A lone tryptophan sits on a strand of the inclusion body protein from Burkholderia, in a site it shares with tyrosines, small hydrophobic residues and several acidic side chains. This protein is our target, and the binder is a helical minibinder of 93 residues.

Target sequence: MSNTINVLVAVNTTGALEANDGQIANKGVGDFVYMADDSDTTYPAAQNYKTEGTDELLTYCQDGDTIIWRVYSISQEPSVSITGITGDVNTTFTNFQPHQITGHDGQWWTAVIHGTGTNVQYSVELKIGETNVSFDPHITAVYSDYAKR

Starting binder: MKDRKLVALYKLVVRLAAAENEEGELRAAFVLSVLSRLRKIIRDSNDDDDRRRAYRELIRDVKRSGERNGFSSEFVRSLLSLFREYFEEEERD

Here is the predicted structure of the unmutated complex.
């Protein structure tokens, strides 16, 4: 039995435009990304509060858990969606296969975590309006509880 | 632990979005929009009087918008309480 960890990616898309004279730029986009998750509701050992509100969220989970990423634009325009989830997660975790949840215009993505790793960096690839950008949060995945194995 | 009230607001958004229905998504977007405005007031205001005035104007707008969106009185009241706690936490800094 696995748990589901819900991850919020909130993006101030208007702020990102204003910072660069109406052009979205990859450099510095993380200043407009705010992340949070509910892992500390599921796991007392989670320390996600230390990185919440930033683009460098460390999500704590267990081997076998499902992660759901949900991206939202704080402003009405420009829109935002996830176009990929890549990085060290591809080598650290077995069979890492992130994919869109159908029917949400690329805003909701999911993957099952197979394996363990500490502070594993990954990249969330976004499309903001017509521009592709990315930022790099982290996952820690530990062994499942003995009672569940 | 610093920023506990901000984290509580983000966690509310996580829970509302995780309900996976139209009402939850509308409420999540509402909280994020108000939070964005509140954080801008806190960041950009260097004068206590101007910051408090902008905060009071925001609170009035939230009440009006909550009624227009048909959100329950309980939801709006709870949300305003969380925003007040966050605003007060930031003022002590």
């Amino acid at each position: 039995m696995s748990n589901t960890i819900n991850v919020l990616v909130a993006v101030n898309t208007t702020g990102a435009l204003e910072a660069n004279d109406g052009q979205i730029a990859n450099k510095g986009v993380g200043d407009f990304v705010y992340m949070a998750d509910d892992s500390d509701t599921t796991y007392p050992a989670a320390q996600n509060y230390k990185t919440e509100g930033t683009d460098e969220l460390l999500t704590y989970c267990q081997d076998g858990d499902t992660i759901i990423w949900r991206v939202y634009s704080i402003s009405q325009e420009p829109s935002v969606s996830i176009t990929g989830i890549t990085g060290d997660v591809n080598t650290t975790f077995t069979n890492f296969q992130p994919h869109q949840i159908t029917g949400h215009d690329g805003q909701w993505w999911t993957a099952v975590i197979h394996g363990t790793g500490t502070n594993v960096q990954y990249s969330v690839e976004l499309k903001i309006g017509e521009t592709n950008v990315s930022f790099d949060p982290h996952i820690t995945a530990v062994y499942s509880d003995y009672a569940k194995r | 632990m610093k920023d506990r009230k901000l984290v509580a607001l983000y966690k509310l958004v996580v829970r509302l979005a995780a309900a996976e229905n139209e009402e939850g998504e509308l409420r999540a977007a509402f909280v994020l929009s108000v939070l964005s405005r509140l954080r801008k007031i806190i960041r950009d205001s260097n004068d206590d009087d101007d910051r408090r005035r902008a905060y009071r104007e925001l609170i009035r707008d939230v009440k009006r918008s909550g009624e227009r969106n048909g959100f329950s009185s309980e939801f709006v009241r709870s949300l305003l309480s969380l925003f007040r706690e966050y605003f007060e936490e930031e003022e002590r800094d």

All structures and binding effects described here are computed, not measured in a laboratory. Each mutant is compared with the parent sequence, meaning the best design up to that point.

Does the E20Y mutant gain or lose affinity? It is predicted to lose a great deal. The binder's Glu20 lies in a loop against the target's Trp108, and with tyrosine there the binder has no reliable placement. An aromatic ring might seem a natural partner for tryptophan, but this loop may not accommodate one.

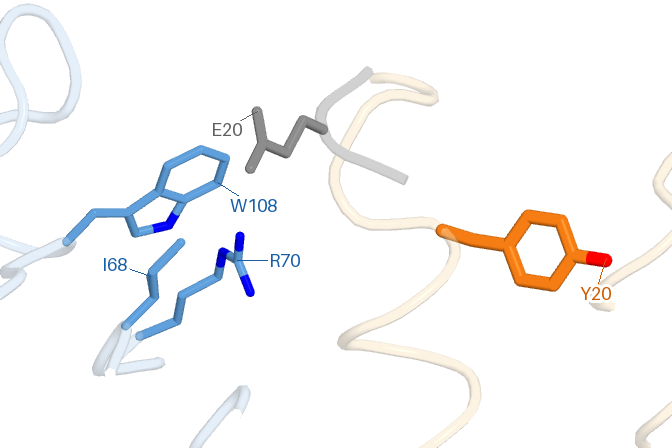
E20Y laid onto the parent's pose near target Ile68, Arg70 and Trp108, with the old side chain gray, the new one orange and target residues blue. Here and below, any dashes link polar atoms that lie close in one sampled model; only those that persist from model to model count as bonds in the text.

Is there any binding benefit from V7L? None: it is a predicted liability. Val7, on the binder's first helix, only grazes the target's Tyr49 and Glu52. The leucine mutant's position on the target is uncertain, so contacts cannot explain the loss.

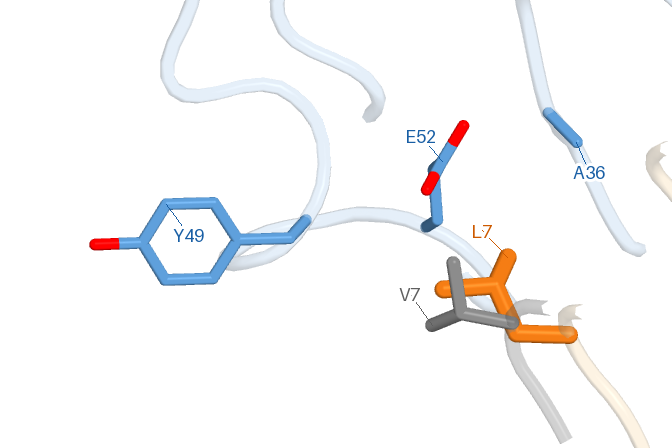
V7L beside target Ala36, Tyr49 and Glu52.

Is A17K bad news for binding? Yes, modelled binding suffers badly. Ala17, on the first helix, just reaches the target's Arg70, and the mutant finds no convincing bound arrangement. Lysine probably brings too much length, and a positive charge, close to that arginine.

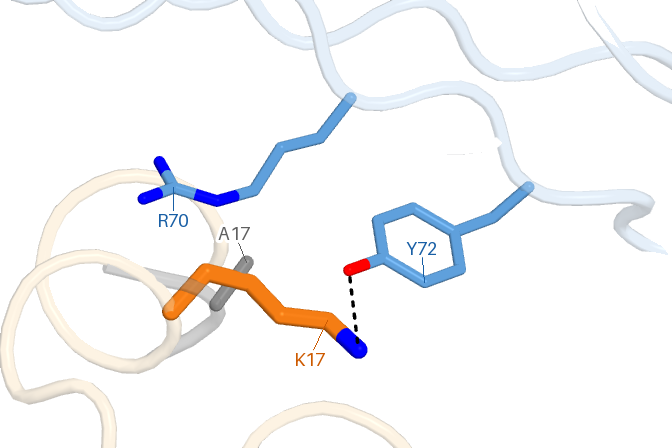
A17K with target Arg70 and Tyr72.

If we make K11Y, do we lose affinity? Yes, predicted affinity falls steeply. Lys11 on the first helix forms salt bridges with the target's Asp40 and Glu52 and a hydrogen bond to the backbone of its Asp37. Neutral tyrosine cannot replace that charge pairing, which may be why no dependable complex emerges.

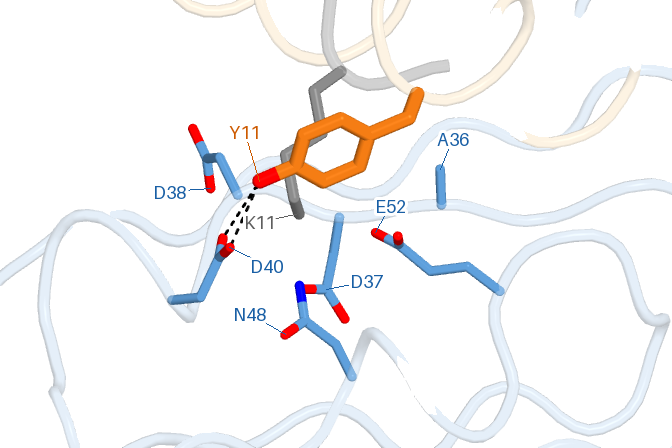
K11Y among target Asp37, Asp38, Asp40 and Glu52.

Does the L32W mutant bind more tightly than the parent sequence? No, computed binding is far weaker. Leu32, on the binder's second helix, rests on the target's Leu8 and Ala10. Tryptophan is presumably too bulky for this hydrophobic strand surface, and the mutant cannot be placed with confidence.

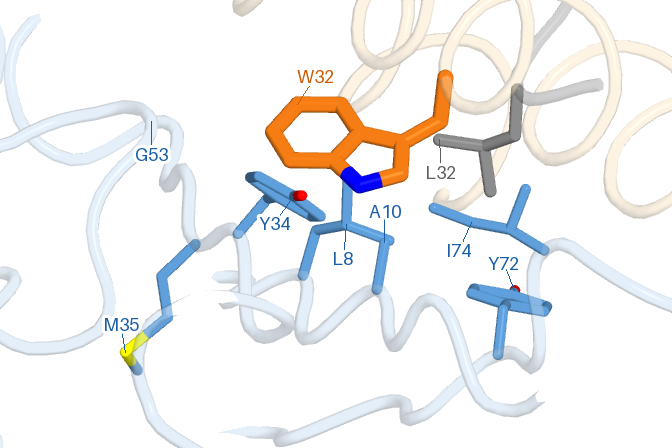
L32W facing target Leu8, Ala10, Tyr34 and Met35.

Does E25Q weaken binding? No, it greatly strengthens predicted binding. On the second helix, Glu25 lies against the target's Trp108, whereas Gln25 leans on the target's Tyr72 and hydrogen bonds to it. The binder's Ala29 also gains contact with target Ala10. A neutral amide, which can both donate and accept hydrogen bonds, seems to suit this aromatic surface better than a charge does. E25Q joins the parent sequence.

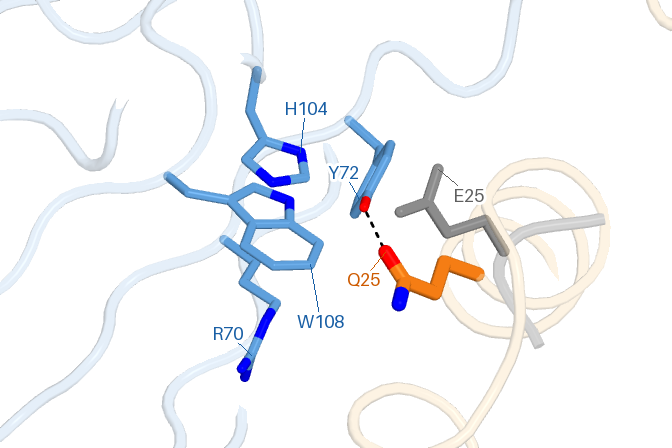
E25Q near target Arg70, Tyr72, His104 and Trp108.

Does L32F gain or lose affinity relative to this parent sequence? It loses heavily in the prediction. The binder's Leu32 now nestles among the target's Leu8, Ala10, Tyr34 and Met35, while phenylalanine leaves the binding mode unresolved. Both side chains are hydrophobic, so shape is the likely problem.

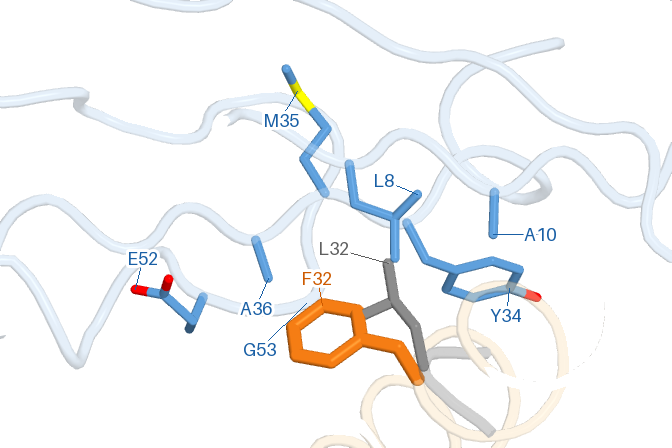
L32F laid onto the parent's pose, with target Leu8, Ala10, Tyr34 and Met35.

Does Y10D bring any benefit? No, it is expected to hurt binding. Tyr10 on the first helix covers the target's Ala36, Glu52 and Gly53. Aspartate gives up that packing and puts a negative charge near Glu52, probably repelling it. The binder's Val7, Lys11 and Arg39 lose contacts too.

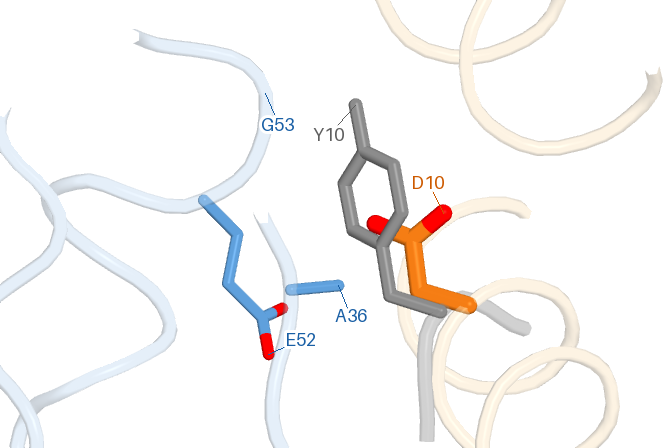
Y10D beside target Ala36, Glu52 and Gly53.

Is L32H bad news for the complex? Yes, predicted binding suffers severely. The binder's Leu32 fits its hydrophobic patch, but histidine yields no trustworthy pose. Rings of differing size and polarity all fare poorly here, suggesting that the patch prefers a branched aliphatic side chain.

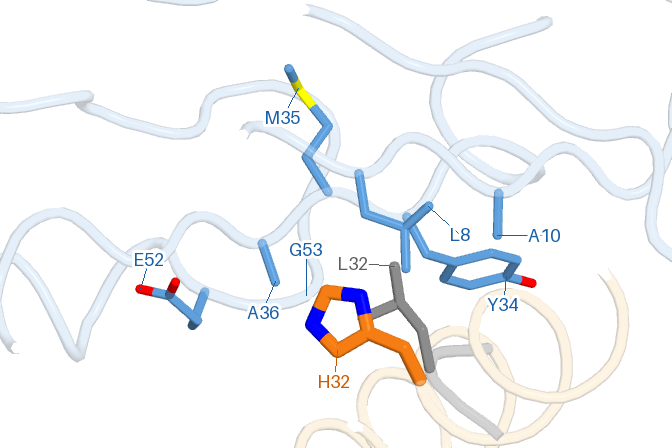
L32H laid onto the parent's pose, with target Leu8, Ala10, Tyr34 and Met35.

If we make F30G, does affinity drop? Yes, computed affinity falls. Phenylalanine and glycine alike only brush the target's Ile74, so the contacts do not explain it. Flexible glycine may destabilize the binder's second helix, where this position sits.

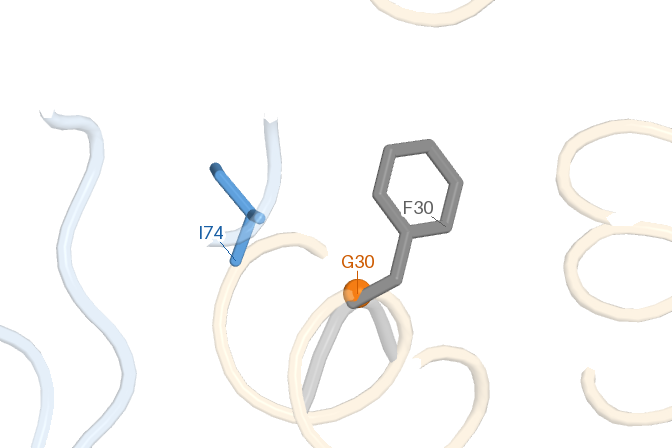
F30G near target Ile74.

Does the R39P mutant hold the target more tightly? No, predicted binding is essentially unchanged. Arg39 on the second helix hydrogen bonds to the backbone of the target's Tyr49 and Glu52, while proline makes no lasting contact. The binder shifts, losing some packing at Tyr10, and its Arg4 gains hydrogen bonds to the backbone of target Lys50 and Glu52, which may compensate. The parent sequence keeps Arg39.

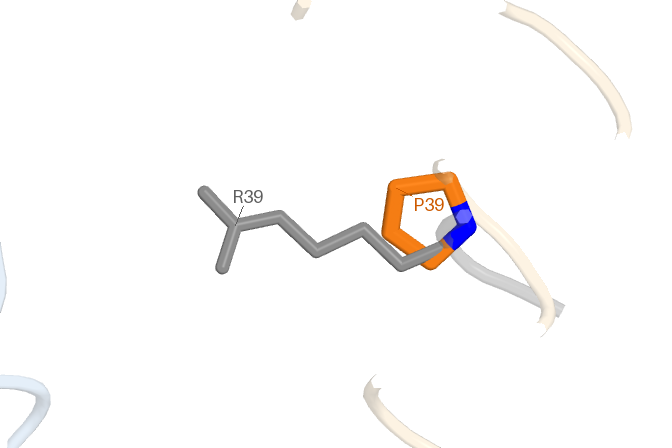
R39P with the old binder laid onto the new pose and no target residue close enough to draw.

Does V7K weaken binding? No, it strengthens modelled binding. Like valine, the binder's Lys7 lies against the target's Tyr49, but it adds a salt bridge to target Asp40. Elsewhere, binder Leu26 meets target Ile74. Since leucine did worse at position 7 in an earlier parent, lysine's reach and charge probably matter more than added bulk. V7K is carried forward.

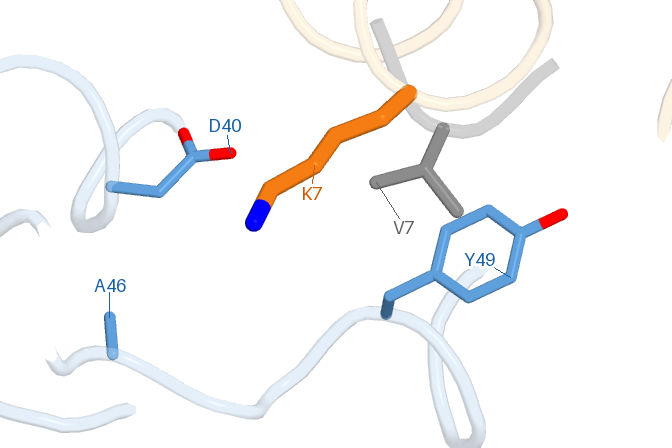
V7K with target Asp40, Ala46 and Tyr49.

Does the A29L mutant gain or lose affinity? It shows a large predicted loss. Ala29 on the second helix sits against the target's Ala10, whereas leucine meets target Tyr72 instead. The binder's Ala17, Leu26 and Leu32 all lose some packing, as though the larger side chain props the surfaces apart.

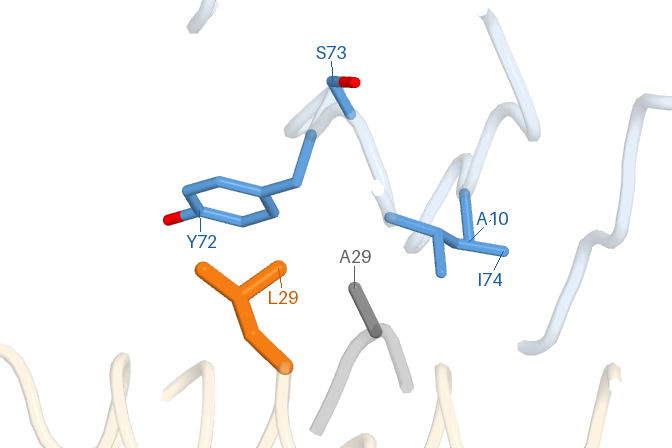
A29L among target Ala10, Tyr72, Ser73 and Ile74.

Any binding benefit from Y10F? The prediction shows no benefit and no harm. The binder's Phe10 covers target Ala36, Glu52 and Gly53 just as tyrosine does, so the hydroxyl looks dispensable. Binder Arg43 gains a hydrogen bond to the backbone of target Lys50, to no evident advantage. Tyr10 stays.

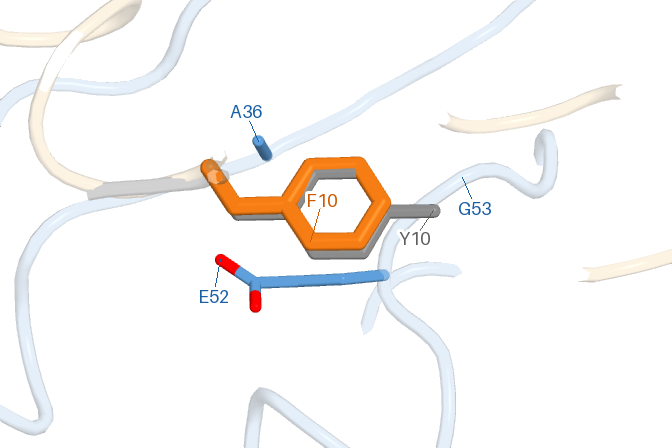
Y10F beside target Ala36, Glu52 and Gly53.

Is S33V bad news for binding? No, it is good news: predicted binding rises. Ser33 on the second helix touches the target's Tyr34 and Ile74, and valine keeps both while reaching its Ala10 and Asn12. A small hydrophobic side chain appears to fill this largely nonpolar spot better. Binder Asn69 also meets target Ser75, although the binder's Tyr10 and Ala29 lose some packing. S33V enters the parent sequence.

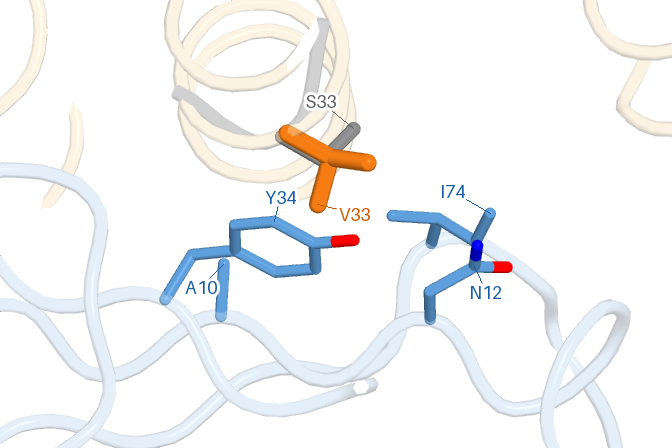
S33V among target Ala10, Asn12, Tyr34 and Ile74.

If we make Y10F in this parent sequence, do we lose affinity? No, computed affinity is kept. The binder's Tyr10 now touches target Tyr49 and Glu52, and phenylalanine retains only Glu52. On the second helix, Leu26 and Ala29 gain contacts while Val33 and Arg37 lose some, perhaps cancelling out. The substitution is not adopted.

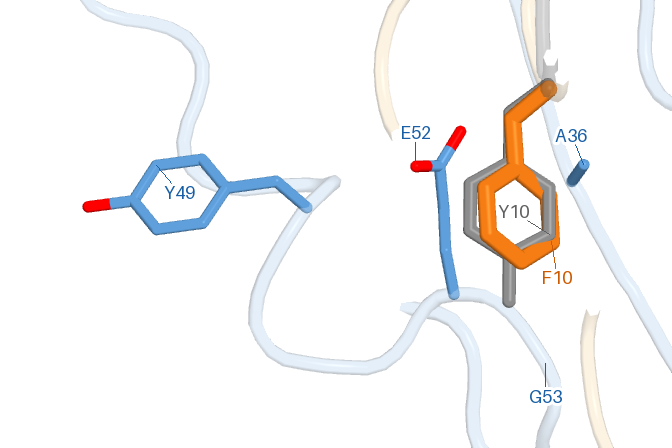
Y10F with target Ala36, Tyr49, Glu52 and Gly53.

The best design is therefore V7K+E25Q+S33V, which has a confidently modelled interface and is predicted to bind far better than the starting binder.

Final binder: MKDRKLKALYKLVVRLAAAENEEGQLRAAFVLVVLSRLRKIIRDSNDDDDRRRAYRELIRDVKRSGERNGFSSEFVRSLLSLFREYFEEEERD

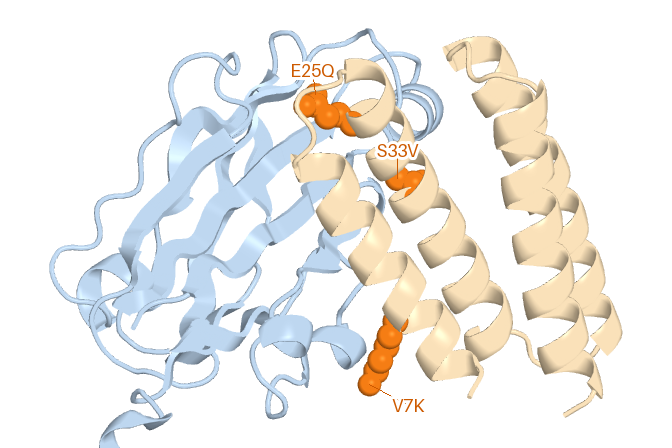
The whole final complex, with the target pale blue, the binder pale orange and the side chains of V7K+E25Q+S33V as orange spheres.

What, then, does this target want? Along the binder's first helix, the predictions favor positive charge facing the target's acidic residues. Lys11 pairs with target Asp40 and Glu52, and Lys7 lies on target Tyr49, although its own salt bridge is absent from the final model. Position 10 does equally well with tyrosine or phenylalanine. Val13 and Val14 add packing, but no mutant tests them.

Along the second helix, the predictions favor a close, uncharged fit: glutamine at 25 against target Tyr72, alanine at 29, leucine at 32 on the patch around target Leu8 and Ala10, and valine at 33 beside target Tyr34 and Ile74. They argue against rings at binder position 32, extra bulk at 29, lysine at 17, aspartate at 10, leucine at 7, tyrosine at 11 or 20, and glycine at 30.